Q: The target is a tail assembly chaperone from Bifidobacteriaceae: MSTPKQPQDHKPKKGPRTVTVQDVTVTVDPDVFDDLDVLEMLYRIQSADEDGGDDSDALAIVPFLMRILGPSYKPAKDALRDPDTGRIPLEKVGAFLGDLMGKLAPNS

The starting nanobody, numbered sequentially like the target: DVQLVESGGGLVQAGGSLGLSCAASGTKPGFYRVGWYRQAPGKQREMVATSFSDGSTDYADSAKGRFTISRDNAKNTVYLQMNSLKPEDTAVYYCNYRDGSGLFRTENYWGQGTQVTVSS

Computed backbone of the complex, before any changes:
């Protein structure tokens, strides 16, 4: 006798979601995550910090952000740019991505 | 190493209020996300409230309007004010600190939990 599925009060959101992260409003289509290439990029990003990880896998953050942010990618980059140096510090990119994923997938 | 100390849990009647706190001690990197999670018996741990690095907050639907997360960065402490408590809020509440120092070094710290029991 199988256990009945429990109903969920909190339905996952479907379709594009608009969130504001660090004063940048981005729209992310959750269908971008139904893509083996995107999942592979995410796997490489997450595994770069693991024991035996390959630092070159961290570079997957670039195509990952381009893919998931789409039209929002350029404004997000501009918002993260240091106005004094013109650079986009990777520490700020990390904080941005962490907050973004926390808003898109709070239970993960 | 970072240690998290939760306090404020206990037994309260339905309709009552509790305030939880969670202090972080030890060497502490800048945290980009802090929050409260809960786990009721036989259920998966779920987010209750999150405070993000930009000051924005997010709440589970079950907590909206009743719970308020706040934090004091000078004390490295996060708070959860819980009002209008219901028996279904009964759970172990955990604080969670996430280190936002880099994409490759996301550290995820959990407290040991504090029991909240809401009697009808």
């Amino acid at each position: 006798m199988s256990t009945p599925k429990q109903p969920q009060d909190h339905k996952p959101k479907k379709g594009p979601r608009t969130v504001t992260v660090q004063d940048v409003t981005v729209t992310v289509d959750p269908d971008v995550f139904d893509d083996l290439d995107v999942l592979e990029m995410l796997y490489r990003i997450q595994s770069a910090d693991e024991d035996g990880g390959d630092d070159s896998d961290a570079l997957a953050i670039v195509p990952f952000l381009m893919r998931i942010l789409g039209p929002s990618y350029k404004p997000a980059k501009d918002a993260l740019r240091d106005p004094d140096t013109g650079r986009i510090p990777l520490e700020k990119v990390g904080a941005f991505l962490g907050d973004l994923m926390g808003k898109l997938a709070p239970n993960s | 190493d970072v240690q998290l100390v939760e306090s404020g849990g206990g037994l309260v009647q339905a309709g009552g209020s509790l305030g939880l706190s969670c202090a972080a001690s030890g060497t502490k990197p800048g945290f980009y996300r802090v929050g409260w999670y809960r786990q009721a018996p036989g259920k998966q741990r779920e987010m209750v409230a999150t405070s993000f690095s930009d000051g924005s907050t997010d709440y589970a639907d079950s907590a909206k309007g009743r719970f308020t997360i706040s934090r004091d960065n000078a004390k490295n402490t996060v708070y959860l004010q819980m009002n209008s408590l219901k028996p279904e809020d009964t759970a172990v509440y955990y604080c969670n600190y996430r280190d936002g120092s880099g994409l490759f070094r996301t550290e995820n710290y959990w407290g040991q939990g504090t029991q909240v029991t809401v009697s009808s």

A: All structures and binding outcomes here come from computation, not from experiment.

Q: The first step changes the binder's Arg33 to Ile in CDR1, and Ser53 to Thr and Asp58 to Gln in CDR2. This variant and the starting design bind about equally: true or false?

A: False; it is predicted to bind better and becomes the incumbent. Ile33 rests against target Gly98, whose backbone Arg33 hydrogen-bonded. Thr53 keeps serine's hydrogen bond to target Asp99, adds one through its backbone, and packs against Asp99 and Ala95. Gln58 grazes target Gly102, Lys103 and Pro106, where Asp58 had no stable contact. The pose also shifts, bringing binder Phe31 onto target Glu91, so no single change can take the credit.

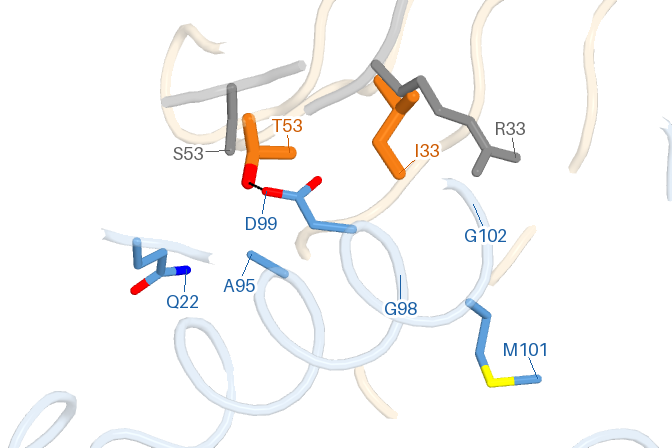
Ser53 to Thr and Arg33 to Ile near target Ala95, Gly98 and Asp99, with old side chains gray, new ones orange and target residues blue. These views use one predicted model apiece and draw its polar contacts as dashes; some don't hold up in repeat predictions, and the text doesn't count them.

Q: Does Phe31 to Asp, in CDR1, improve binding, or is it a liability?

A: It is a severe predicted liability, leaving no reliable pose. Phe31 lies across Glu91, Lys92 and Ala95 on a target helix. Aspartate probably covers too little of that surface, and its charge may be unwelcome beside Glu91.

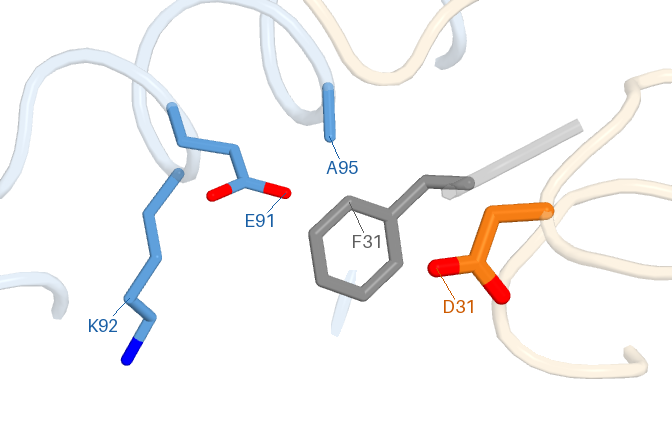
Phe31 to Asp, with target Glu91, Lys92 and Ala95.

Q: Does Phe31 to Tyr confer improved recognition of the target?

A: Yes, predicted recognition improves, and Tyr31 is carried forward. It covers the same target residues, while binder Leu103 gains contact with target Val93. Keeping the ring while adding a hydroxyl may suit this partly charged patch, though no new hydrogen bond appears.

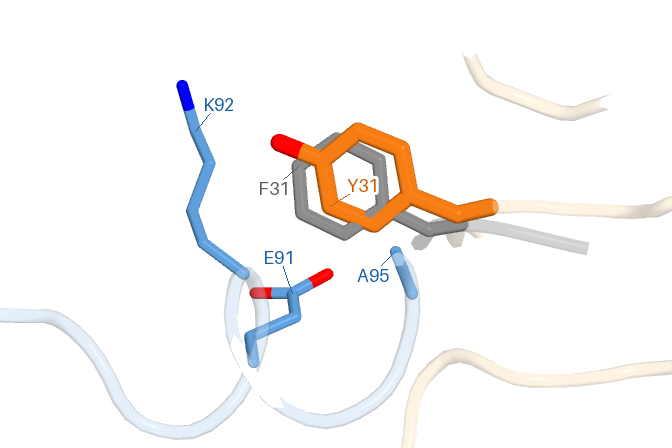
Phe31 to Tyr, with target Glu91, Lys92 and Ala95.

Q: In CDR3, take Ser101 to Met, Leu103 to Tyr and Phe104 to Tyr. Would this variant bind less well than the incumbent?

A: Yes, less well, by prediction. Met101 settles against target Gly94, where serine only brushed Glu91. Residue 103 leaves target Ile61, Leu90 and Val93 for target Met101. Residue 104 keeps target Ile45 but trades Asp49, Ile61 and Leu97 for Leu42 and Gln46. The pose shifts, and binder Tyr31 loses target Lys92. The bulkier, more polar tyrosines may fit the hydrophobic patch poorly.

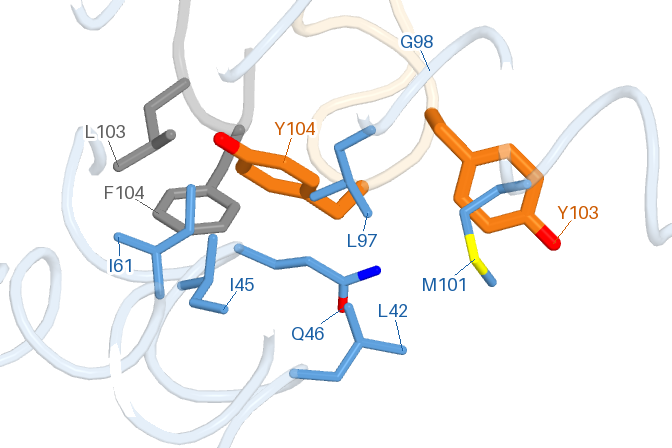
Phe104 to Tyr and Leu103 to Tyr, with the old binder laid onto the new pose near target Leu42, Ile45, Gln46, Ile61 and Met101.

Q: With Gly30 to Arg and Tyr31 to Asp in CDR1, plus Leu103 to Ile, would the binder lose grip?

A: Yes, its modelled grip loosens sharply. Arg30 only skims target Glu91, as glycine did, and Ile103 keeps leucine's contacts with target Ile61, Leu90 and Val93. Asp31, however, gives up the ring's hold on target Glu91, Lys92 and Ala95. It is the likeliest cause, since aspartate here was also damaging alone.

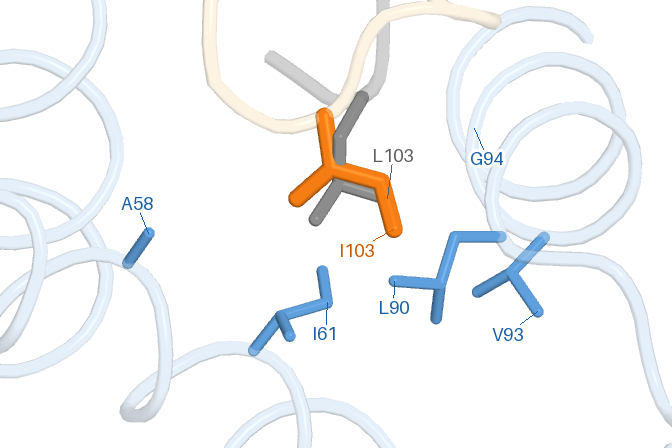
Leu103 to Ile, with target Ile61, Leu90 and Val93.

Q: What verdict would you give Ile33 to Tyr with Phe104 to Leu?

A: Strongly unfavourable; predicted binding falls and no dependable pose emerges. Ile33 sits against target Gly98, where a large ring might crowd the helix. Phe104 touches target Ile45, Asp49, Ile61 and Leu97, and leucine offers less surface. This step cannot separate the two effects.

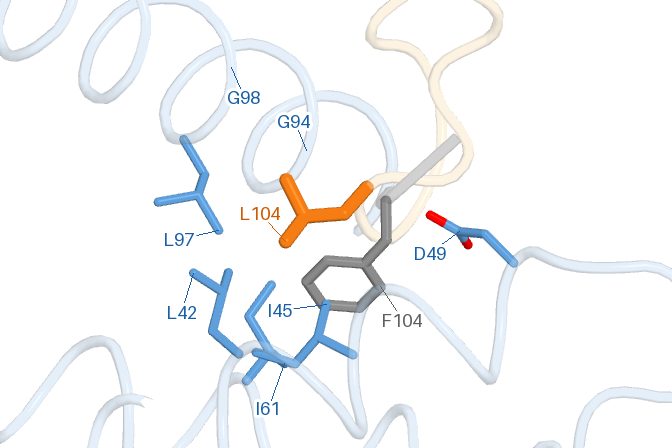
Phe104 to Leu, with target Ile45, Asp49, Ile61 and Leu97.

Q: A variant with Gln58 to Trp, Leu103 to Ser and Phe104 to Leu binds about as well as the incumbent. True or false?

A: False; it is predicted to bind far worse, and its placement is uncertain. Small, polar serine plausibly cannot replace Leu103 against target Ile61, Leu90 and Val93. Tryptophan also adds bulk where Gln58 just reaches the target, and the Phe104 ring is gone, so the blame may be shared.

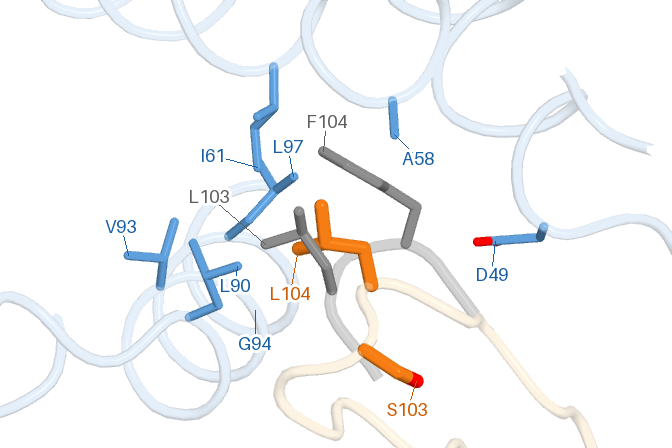
Phe104 to Leu and Leu103 to Ser, with target Ile61, Leu90, Val93 and Leu97.

Q: Do Asp54 to Glu and Ser56 to Leu, both in CDR2, help binding or hinder it?

A: They hinder it badly in the prediction, which finds no convincing pose. Asp54 forms a salt bridge with target Lys103 and hydrogen bonds to the backbone of target Gln22 and, through its own backbone, to Asp99. Ser56 hydrogen-bonds to the same lysine. Glutamate keeps the charge but may overreach, and leucine has no hydroxyl to offer.

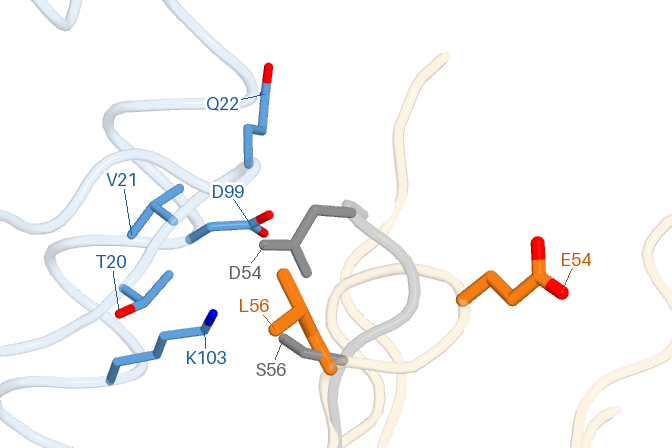
Asp54 to Glu and Ser56 to Leu, laid onto the earlier pose near target Gln22, Asp99 and Lys103.

Q: Do Phe52 to Arg and Asp54 to Asn improve recognition?

A: No, computed recognition is far worse, with no trustworthy pose. Phe52, also in CDR2, lies over target Asp99, Gly102 and Lys103. Arginine would replace that ring with a positive charge near the lysine just as asparagine removes the salt bridge, and either could hurt.

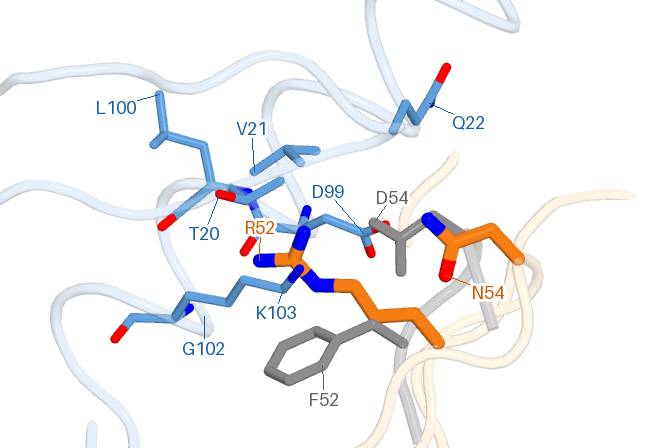
Phe52 to Arg and Asp54 to Asn, laid onto the earlier pose near target Gln22, Asp99, Gly102 and Lys103.

Q: Would Thr53 to Arg and Gln58 to Tyr, with Gly100 to Gln in CDR3, bind less well than the incumbent?

A: Yes, far less well, says the prediction, and the pose is unresolved. Thr53 fits against target Ala95 and Asp99, Gln58 lightly touches target Gly102, Lys103 and Pro106, and Gly100 shares a backbone hydrogen bond with target Ala95. Every replacement is larger, so crowding is plausible, but its source is unclear.

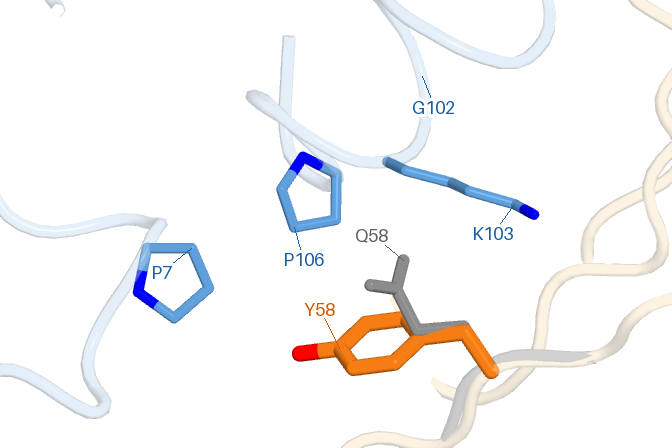
Gln58 to Tyr, laid onto the earlier pose near target Gly102, Lys103 and Pro106.

Q: Would Thr53 to Arg with Asp54 to Val cost the binder its grip?

A: Yes, the predicted grip weakens greatly, again without a credible pose. Valine cannot make the salt bridge to target Lys103. Arginine might seem a good partner for target Asp99, but may be too long for threonine's spot. Both Arg53 variants fare badly, though neither isolates it.

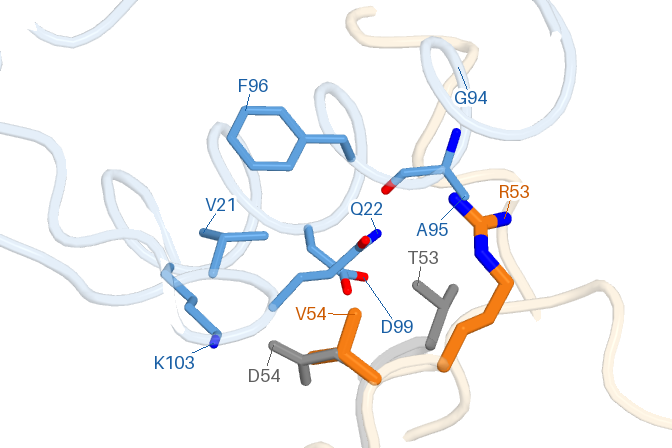
Asp54 to Val and Thr53 to Arg, laid onto the earlier pose near target Gln22, Ala95, Asp99 and Lys103.

Q: What is the verdict on Gly100 to Gln alone?

A: Favourable; predicted binding goes up, making this the incumbent. The backbone hydrogen bond to target Ala95 survives, and the new side chain leans on target Gly98, probably covering helix surface that glycine left bare. The earlier loss with Gln100 therefore points toward its companions, Arg53 and Tyr58.

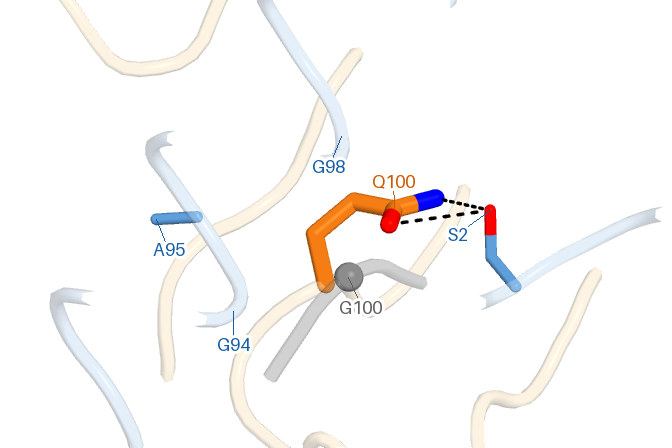
Gly100 to Gln, with target Gly94, Ala95 and Gly98.

Q: Tyr32 to Ile in CDR1 with Thr106 to Ser in CDR3 leaves binding about equal. True or false?

A: True, about equal as modelled, so the incumbent stays. Neither residue at 32 holds a lasting contact, and either at 106 only grazes target Asp49. Binder Tyr37 and Met47 gain contacts with target Pro106, while Gln58 loses its own and Gln100 loses its bond to target Ala95. These may offset one another.

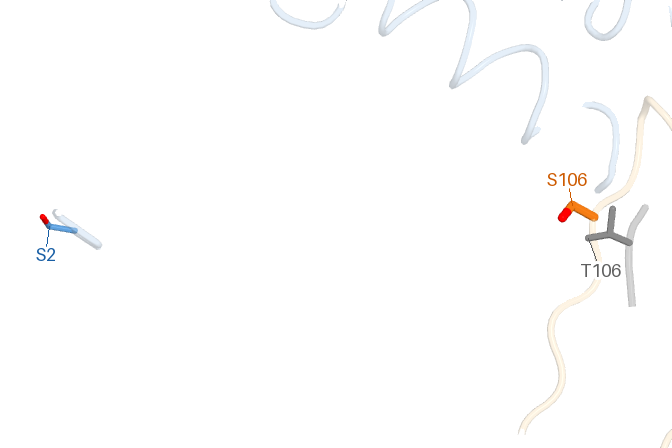
Thr106 to Ser, with target Ser2.

Q: Are Ser101 to Asp, Phe104 to Leu and Arg105 to Tyr, all in CDR3, an improvement or a liability?

A: Neither; they are predicted to be neutral and are not kept. Residue 101 stays marginal. Leu104 meets target Ile45 and Gln46, whereas Phe104 in this incumbent touches Asp49 and Ala58. Arg105's hydrogen bonds to target Asp49 and Glu50 and salt bridge with Asp51 give way to tyrosine packing on Gly94, Ala95 and Gly98. Binder Tyr31 loses target Glu91 and Ala95. New packing seems to balance what is lost.

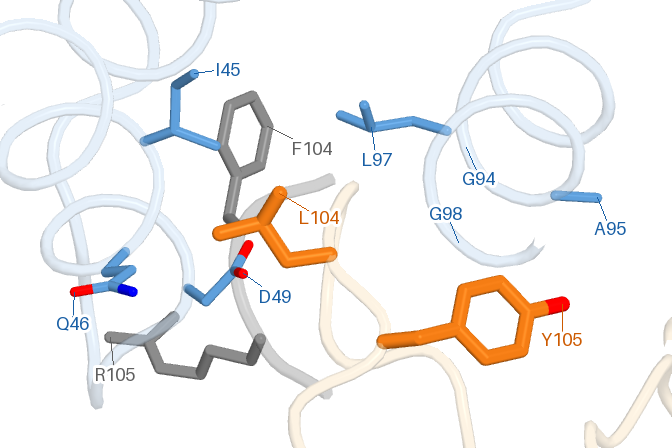
Phe104 to Leu and Arg105 to Tyr, with the old binder laid onto the new pose near target Ile45, Gln46, Asp49, Gly94, Ala95 and Gly98.

Q: Does the binder's Asp99 to Glu, in CDR3, with Phe104 to Leu improve recognition?

A: Yes, modelled recognition improves, and both are carried forward. Binder residue 99 makes no steady contact either way. Leu104 trades phenylalanine's packing on target Asp49 and Ala58 for Ile45 and a backbone hydrogen bond to Asp49. Binder Leu103 also reaches Ile45, while Gln100 now packs against target Ala95, losing its hydrogen bond and its Gly98 contact. The loop may seat better, though neither change is isolated. Leucine is evidently tolerated at 104, which casts suspicion on its partners in the earlier losses.

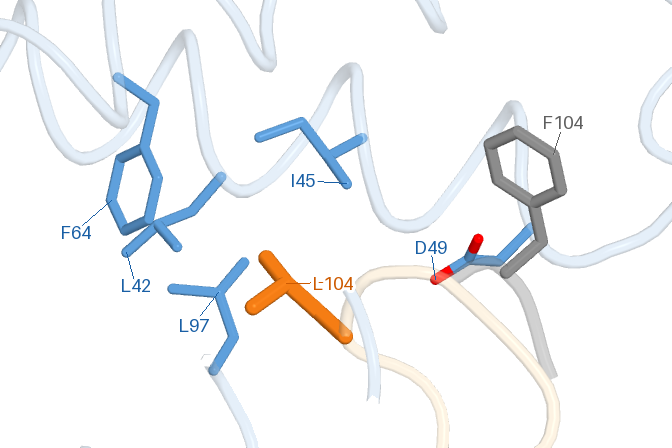
Phe104 to Leu, with the old binder laid onto the new pose near target Leu42, Ile45, Asp49, Phe64 and Leu97.

Q: Would Arg98 to Ala, in CDR3, bind less well than the incumbent?

A: No, it is expected to bind about as well, and the incumbent stands. Arg98 only brushes target Gly102 and Ser108, so alanine probably gives up little. Binder Met47 also loses target Pro106 and Asn107 at no evident cost.

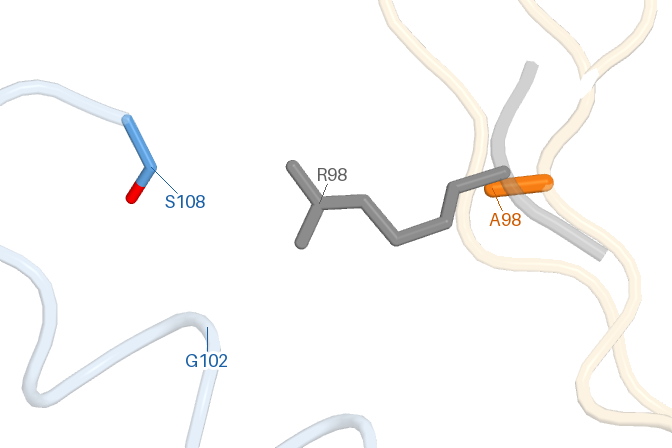
Arg98 to Ala, with target Gly102 and Ser108.

Q: With the binder's Gly102 to Leu, in CDR3, would it lose grip?

A: Yes, its predicted grip loosens. Glycine hardly touches the target, whereas leucine packs against target Ile61, Leu90, Val93 and Gly94. But binder Leu103 loses its backbone hydrogen bond to target Asp49, and Met47 loses target Pro106 and Asn107. The loop may need glycine's flexibility, or the new leucine may compete with Leu103 for the same patch.

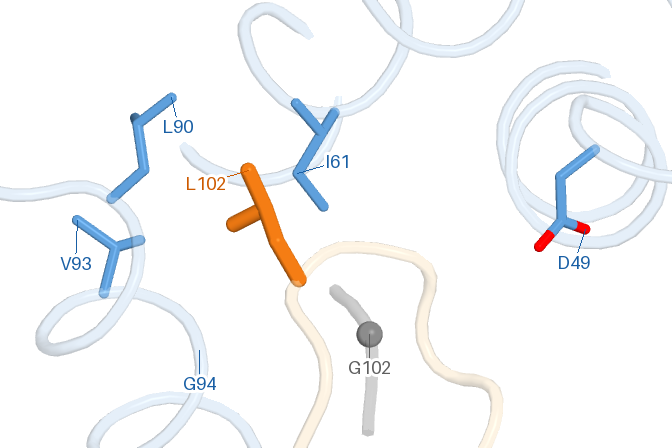
Gly102 to Leu, with target Asp49, Ile61, Leu90, Val93 and Gly94.

Q: Which design is best overall?

A: It carries Phe31 to Tyr, Arg33 to Ile, Ser53 to Thr, Asp58 to Gln, Asp99 to Glu, Gly100 to Gln and Phe104 to Leu. It is predicted to bind far better than the start, with a confidently modelled interface.

Its sequence: DVQLVESGGGLVQAGGSLGLSCAASGTKPGYYIVGWYRQAPGKQREMVATSFTDGSTQYADSAKGRFTISRDNAKNTVYLQMNSLKPEDTAVYYCNYREQSGLLRTENYWGQGTQVTVSS

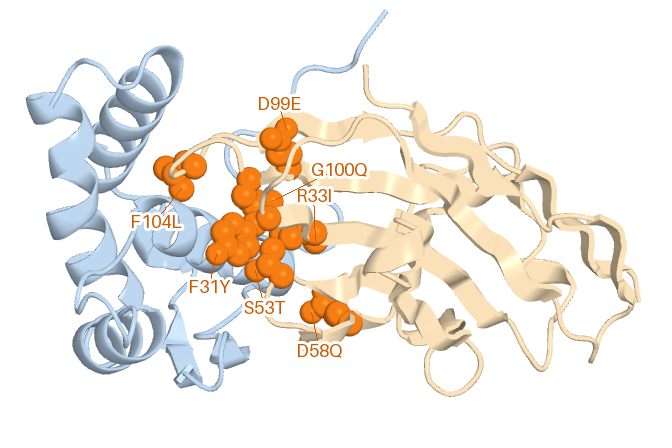
The final complex, target pale blue and binder pale orange, with side chains that differ from the start as orange spheres.

Q: What does this target want from a binder?

A: The predictions favour close coverage of the target helix running from Leu90 to Lys103. That means an aromatic ring at binder position 31, preferably tyrosine, over target Glu91, Lys92 and Ala95, and glutamine over glycine at binder position 100. Ile33, Phe52 and Thr53 complete that surface, though none is tested alone.

They also favour keeping binder Asp54 and Ser56 as short polar partners for target Lys103. In CDR3, aliphatic side chains at 103 and 104 suit the hydrophobic patch around target Ile45, Ile61 and Val93, with the loop's backbone hydrogen-bonded to target Asp49. Binder positions 32, 98 and 106 appear tolerant.

The predictions argue against aspartate at binder position 31 and leucine in place of glycine at 102. From combined changes, they also caution against replacing Asp54, arginine at 52 or 53, large rings at 33 or 58, and serine or tyrosine at 103. Added packing is not favoured when it unsettles the contacts around it.